# Fitting a minibinder to a bacterial blue-light sensor

The surface this binder covers has two parts: one face of a helix and a neighboring stretch of loop. Both belong to a sensor of blue light using FAD (a BLUF protein) from Erythrobacteraceae. The binder is a helical miniprotein of 77 residues.

Target sequence: MEQVLYSSIARKGLGSDEVFTIIQTASRLNPQRDITCFLIFRDGRFLQLVEGPGHELDRLIDDLLGDPRHHSLEVLERTQIDARSFPNWRMKRVSRSTGQSALDEIREGLSSNPSGEAVMDAIDEFLETTAA

Starting binder: QNNDEKIDKKKEELISLMRRIRKLSGGDLAEEAFEAFIERYSEFDQNEDDEEKKLELLLDYAALFSDLIDLVEKKLQ

A model of the two together, with the target as the first chain:
Amino acid sequence: MEQVLYSSIARKGLGSDEVFTIIQTASRLNPQRDITCFLIFRDGRFLQLVEGPGHELDRLIDDLLGDPRHHSLEVLERTQIDARSFPNWRMKRVSRSTGQSALDEIREGLSSNPSGEAVMDAIDEFLETTAA
Amino acid sequence: QNNDEKIDKKKEELISLMRRIRKLSGGDLAEEAFEAFIERYSEFDQNEDDEEKKLELLLDYAALFSDLIDLVEKKLQ
Repeated sequence: MEQVLYSSIARKGLGSDEVFTIIQTASRLNPQRDITCFLIFRDGRFLQLVEGPGHELDRLIDDLLGDPRHHSLEVLERTQIDARSFPNWRMKRVSRSTGQSALDEIREGLSSNPSGEAVMDAIDEFLETTAA
Repeated sequence: QNNDEKIDKKKEELISLMRRIRKLSGGDLAEEAFEAFIERYSEFDQNEDDEEKKLELLLDYAALFSDLIDLVEKKLQ
């Protein structure tokens, strides 16, 4: 079981209808791949944490590298985990208006992960470098 | 009959309605309205597995976006 945190930059002019399609596609496909995840979209940048079998995460990352809706994909953290931090999140969107309670849940979920502090630090840096 | 097919069709309709609002009124109104919908639907979808309730929410938003289009078109006259 692996956990991967990655960021990317949305294509210039990406509309909210396209973000909706991204979220809905992931919500449908992730259960089929045994993937749980959350997504933050801020200031034209994506931050996503994915959990699942390593080979399914490799396949997802390959698909993402070929996706023209974003570019500059960067893996920030990749770790082995004994148990999922977010077992019930097929695709949790962290939104601007409800983001504080979701961030609290993210901290709670990561607290049992040996690399959770490093992952949370990367999330905090992303939030500091993007506008709400 | 198939709620998954009805849900997918209604999502496509909402996208079409949003794009029409964008065309009629410019980007800011359409983006704000659709972002509010995404937030509400994504939270509902994450916490709810009842497909009929999901379809009801989509129908409510389709009606709201249709009303918004009518308002915008009337103001442009």

Every effect on binding here comes from computed assessment of predicted structures, and nothing has been measured.

The target's helix presents S16, D17, F20 and Q24, and its loop runs from N88 to S97. Each trial makes one or more replacements in the parent sequence, meaning the best binder so far.

## E31N

E31, on the binder's second helix, hydrogen bonds to the target's S16, including its backbone, but lies near the like-charged D17. Would E31N strengthen the binder's grip?

No, predicted binding stays roughly where it was. N31 only grazes S16, and nearby contacts shuffle: the binder's M18 reaches the target's S16, while its F34 leaves D17 and F20. Relief from charge repulsion may offset the lost hydrogen bonds.

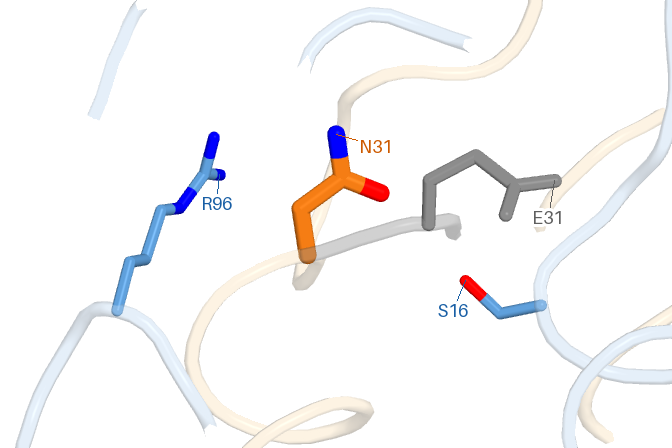
E31N near the target's S16 and R96, with the old binder laid onto the new pose, the old side chain gray, the new one orange and target residues blue. Here and below, any dashes link polar atoms that lie close in one sampled model; only those that persist from model to model count as bonds in the text.

## D8T

D8, on the binder's first helix, has no lasting contact with the target. What should we expect from D8T?

Binding is likely comparable to that of the parent sequence. T8 makes no lasting contact either, so the interface probably has little use for this charge.

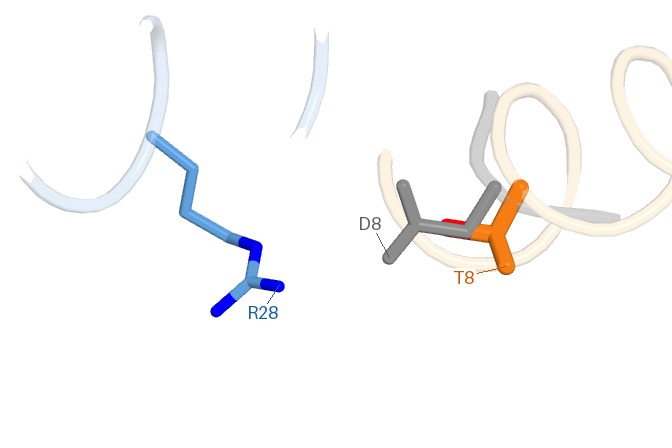
D8T, with the target's R28.

## E31K

The parent sequence still has E31, bonded to the target's S16 and close to D17. Can reversing its charge with E31K be regarded as beneficial?

No, it is predicted to be inconsequential. K31 finds no steady partner, not even D17, and its neighbors shift much as they did with asparagine. Acidic, neutral and basic residues all fare alike, suggesting that the bonds from position 31 are dispensable.

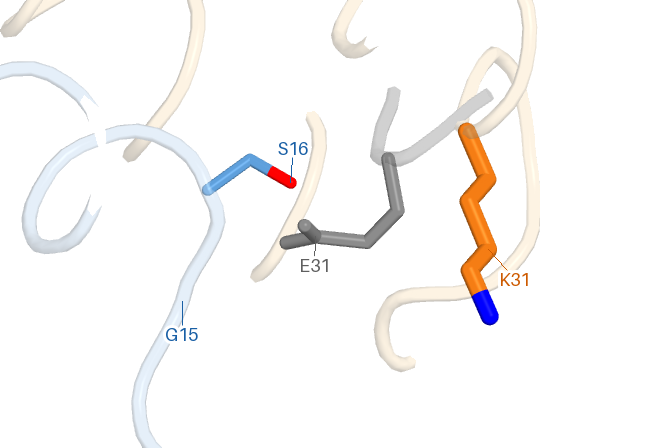
E31K, with the target's G15 and S16.

## S42N

S42, on the binder's second helix, only brushes the target's I23 and R93. Would S42N tighten the grip?

Yes, it strengthens predicted binding. N42 hydrogen bonds to the backbone of the target's M91 and R93 and rests against R93, while the binder's Q46 gains contact with K92. A few contacts around the target's S16 and D17 fade.

An exposed loop offers backbone groups that need partners. Asparagine reaches farther than serine, and its amide can both donate and accept hydrogen bonds, which probably explains the gain. S42N joins the parent sequence.

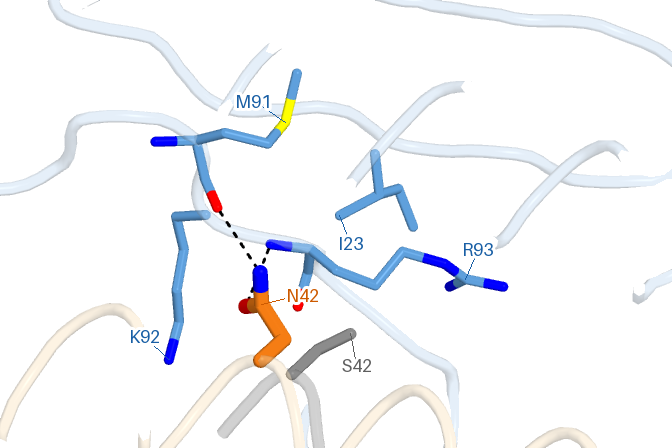
S42N, with the target's I23, M91, K92 and R93.

## M18R/D49K

The binder's M18, on the first helix, lies against the target's D17 and F20. Its D49, in a loop, just reaches the target's R90. How should M18R/D49K compare with the parent sequence?

Binding is likely to be severely impaired, and the model finds no dependable placement for the binder. Arginine may be too polar for the spot beside F20, or lysine may be repelled by R90. With both changed at once, we cannot tell which matters.

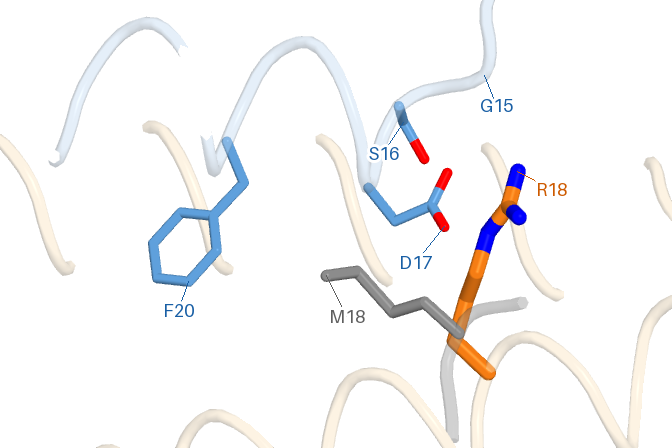
M18R, with the target's G15, S16, D17 and F20.

## R19V/N42D

R19, on the binder's first helix, forms a salt bridge with the target's D17, and N42 holds the backbone of the target's loop. Can R19V/N42D be counted as helpful?

No, it is predicted to be highly detrimental, leaving no reliable bound arrangement. Valine cannot form a salt bridge. Aspartate has asparagine's shape but cannot donate a hydrogen bond to a backbone carbonyl. Either loss could account for the result.

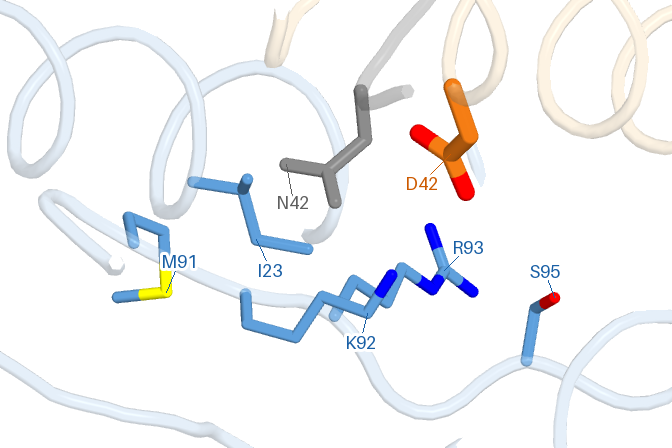
N42D, with the target's I23, M91, K92, R93 and S95.

## L14I

L14, on the binder's first helix, makes no steady contact with the target. Would its isomer, in L14I, give a firmer hold?

Yes, the modelled hold is firmer. Yet I14 has no steady target contact either, and the binder's K11 loses its packing against Q24. The contacts do not explain the gain, though altered packing within the binder is a possibility. L14I is carried forward alongside S42N.

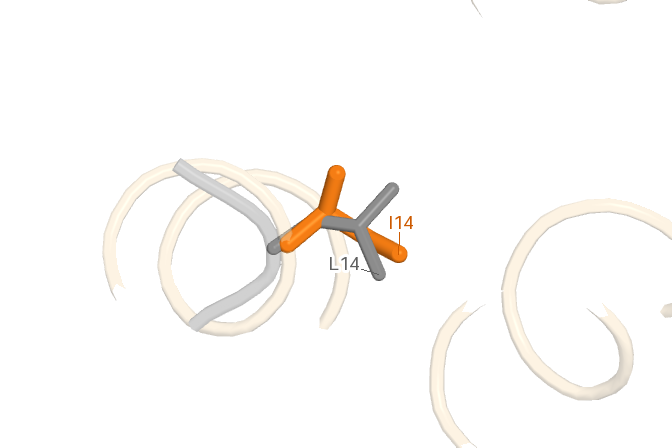
L14I, with no target residue close enough to be drawn.

## I38V/E39S

On the binder's second helix, I38 sits against the target's S16 and F20, and E39 hydrogen bonds to S95 and S97. What outcome should we expect from I38V/E39S?

Binding is likely impaired relative to the parent sequence. V38 keeps F20 but loses S16, and S39 keeps S95 but loses S97. Farther along, the binder's D45 gives up its hydrogen bond to S27. Both shorter side chains seem to lack the reach of the originals, although their separate costs are unknown.

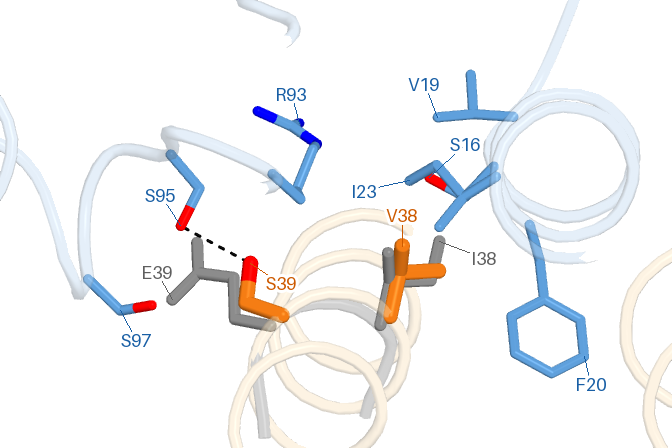
I38V/E39S, with the target's S16, V19, F20, I23, R93, S95 and S97.

## F37I/K75A

The binder's F37, on the second helix, rests against the target's F20, while K75, on the third, has no steady target contact. Can F37I/K75A be regarded as beneficial?

No, the prediction is far worse, and the binder's position becomes uncertain. Isoleucine is hydrophobic, but it lacks the broad ring that phenylalanine offers to F20. That makes F37I the likelier cause, though an indirect effect of K75A remains possible.

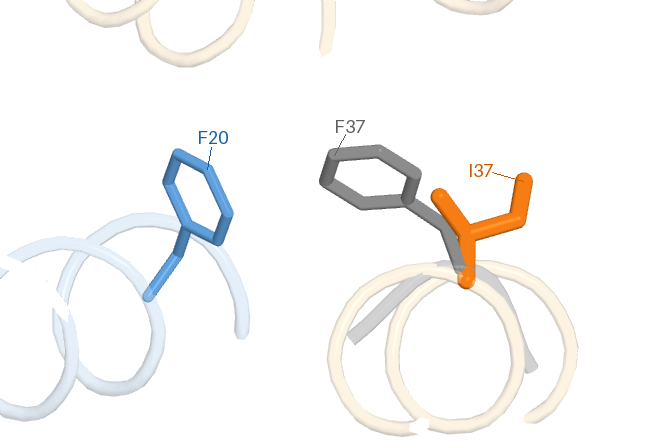
F37I, with the target's F20.

## K54R

K54, on the binder's third helix, lies near another positive charge, the target's R90. Would K54R improve the grip?

No, computed binding is about the same. R54 also sits close to R90, so any repulsion presumably persists. The binder's K11 regains its packing against Q24, with no evident benefit.

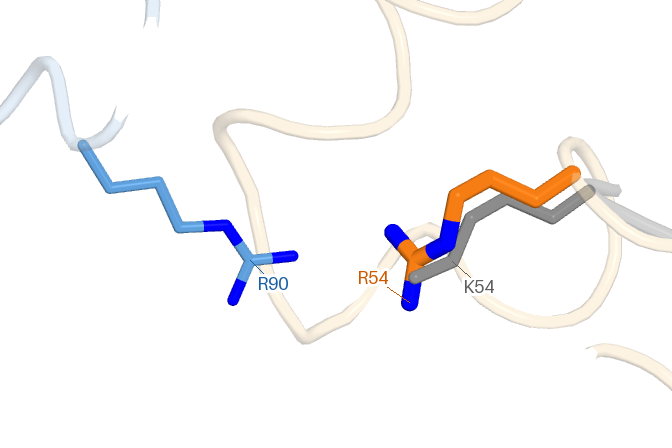
K54R, with the target's R90.

## N42I

The binder's N42 bonds to the backbone of the target's M91 and R93 and lies against K92 and R93. What do we expect of N42I?

Binding is likely much poorer than the parent sequence's, and no convincing complex emerges. Isoleucine's side chain cannot form hydrogen bonds, and its branched bulk may crowd the loop and cover backbone groups without satisfying them. Since this replacement stands alone, it shows how sensitive the prediction is to position 42.

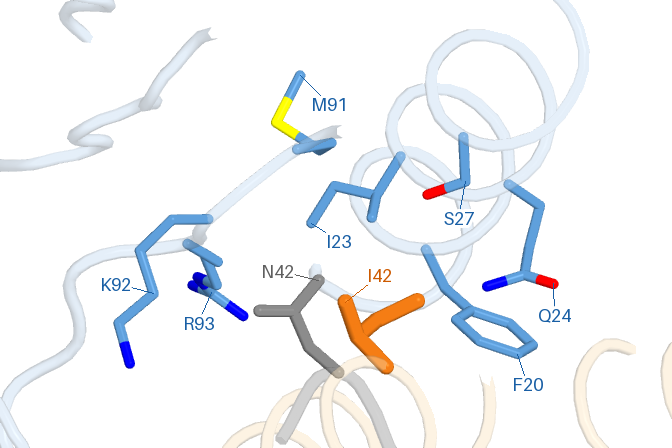
N42I, with the target's F20, I23, Q24, S27, M91, K92 and R93.

## F34Y

F34, on the binder's second helix, leans on the target's S16. Can the added hydroxyl of F34Y be considered an advantage?

No, it is predicted to be strongly detrimental. Y34 still touches S16, while the binder's M18 loses that contact and K11 picks up packing against Q24. Such small shifts hardly explain so large a drop. The hydroxyl may lack room or a hydrogen-bonding partner.

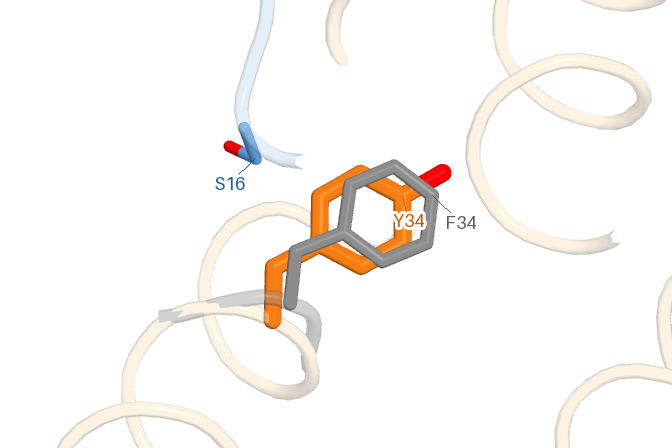
F34Y, with the target's S16.

## A36E/S66R

Neither A36, on the binder's second helix, nor S66, on its third, touches the target consistently. Would A36E/S66R strengthen the hold?

Yes, it strengthens predicted binding. Neither new residue makes a steady target contact. K11 packs against the target's Q24 again, but that has also happened in trials that brought no gain. The charged side chains might stabilize the binder's own helices, but the contacts leave the cause open, and neither replacement can claim the credit alone. Both enter the parent sequence.

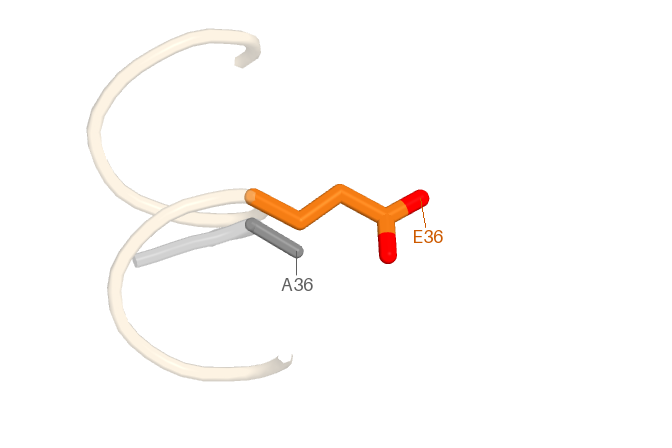
A36E, with no target residue close enough to be drawn.

## E35D/K54R

In this parent sequence, E35 on the second helix forms a salt bridge with the target's R93, and K54 remains near R90. How should E35D/K54R fare?

Binding is likely impaired. D35 only skims the target's S16 and R93, while R54 stays beside R90. Because K54R alone made little difference in an earlier parent sequence, suspicion falls on the shorter acid.

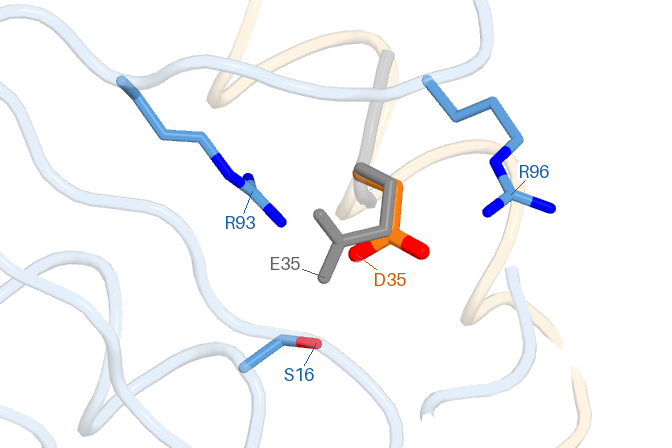
E35D, with the target's S16, R93 and R96.

## K11A/K54R

K11, on the binder's first helix, lies along the target's F20 and Q24 and hydrogen bonds to Q24. K54 is still near R90. Can K11A/K54R be regarded as beneficial?

No, the modelled effect is severely detrimental. A11 still touches F20 and Q24, and the binder's I15 gains contact with T21, but the hydrogen bond is gone. R54 remains close to R90. The loss of lysine's long chain and polar tip at position 11 is the probable cause, though K11A is not tested alone.

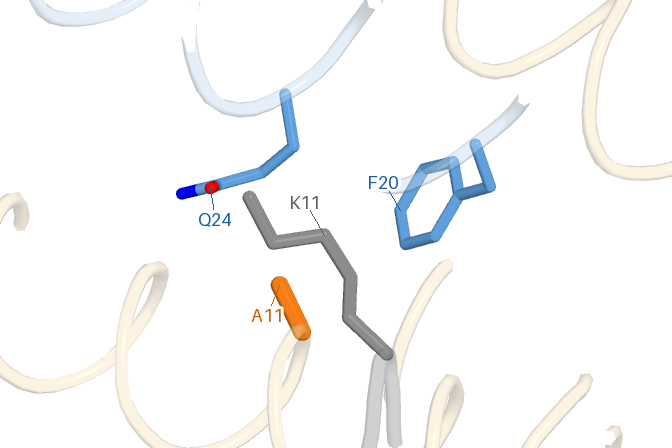
K11A, with the target's F20 and Q24.

## E35D

The binder's E35 still pairs with the target's R93. Would E35D by itself strengthen the grip?

No, it weakens the predicted grip. This time D35 forms salt bridges with both R93 and R96, while the binder's Q46 loses contact with K92. Aspartate fares worse with or without salt bridges, so their presence alone does not explain the outcome. Glutamate's extra length may let it meet R93 without straining the surrounding fit.

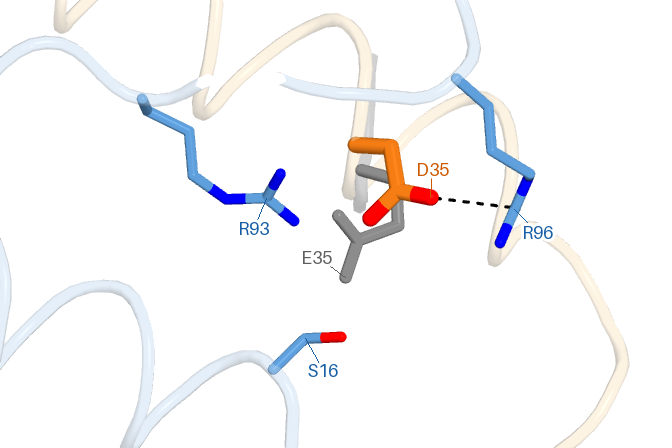
E35D, with the target's S16, R93 and R96.

## What this target wants from a binder

The best design carries L14I/A36E/S42N/S66R. It is predicted to bind far better than the starting binder, with a confidently modelled interface.

Final binder: QNNDEKIDKKKEEIISLMRRIRKLSGGDLAEEAFEEFIERYNEFDQNEDDEEKKLELLLDYAALFRDLIDLVEKKLQ

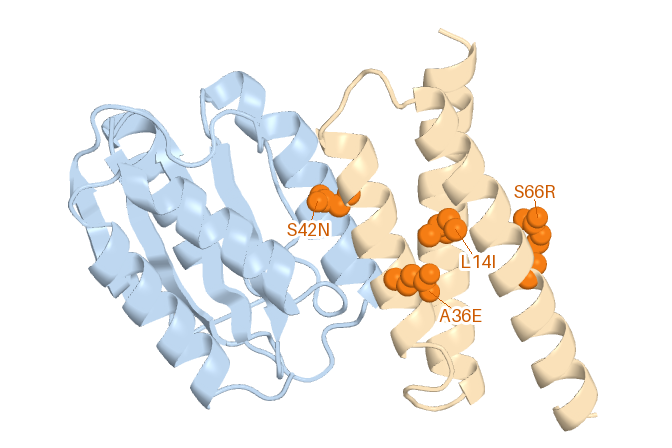
The whole final complex, with the target pale blue, the binder pale orange and the side chains that differ from the start as orange spheres.

Against the target's loop, the predictions favor polar side chains of the right reach. The clearest case is asparagine at binder position 42, bonding to the backbone of M91 and R93. Glutamate is preferred at 35, opposite R93, and appears to suit 39, opposite S95 and S97. The binder's D45 and Q46 add bonds around the target's R90 and M91, though neither was varied.

Against the target's helix, the predictions favor keeping the binder's I15, F37, I38 and Y41 around F20, phenylalanine at 34 against S16, a long polar lysine at 11 for Q24, and M18 and R19 against D17. Apart from F34, that advice rests on contacts or paired replacements.

Away from the interface, I14 and the E36/R66 pair are favored for reasons the contacts do not reveal, while positions 8, 31 and 54 tolerate the replacements tried. The predictions argue against isoleucine at 42, tyrosine at 34 and aspartate at 35 and, less directly, against shortening the side chains that reach F20, Q24 and the loop.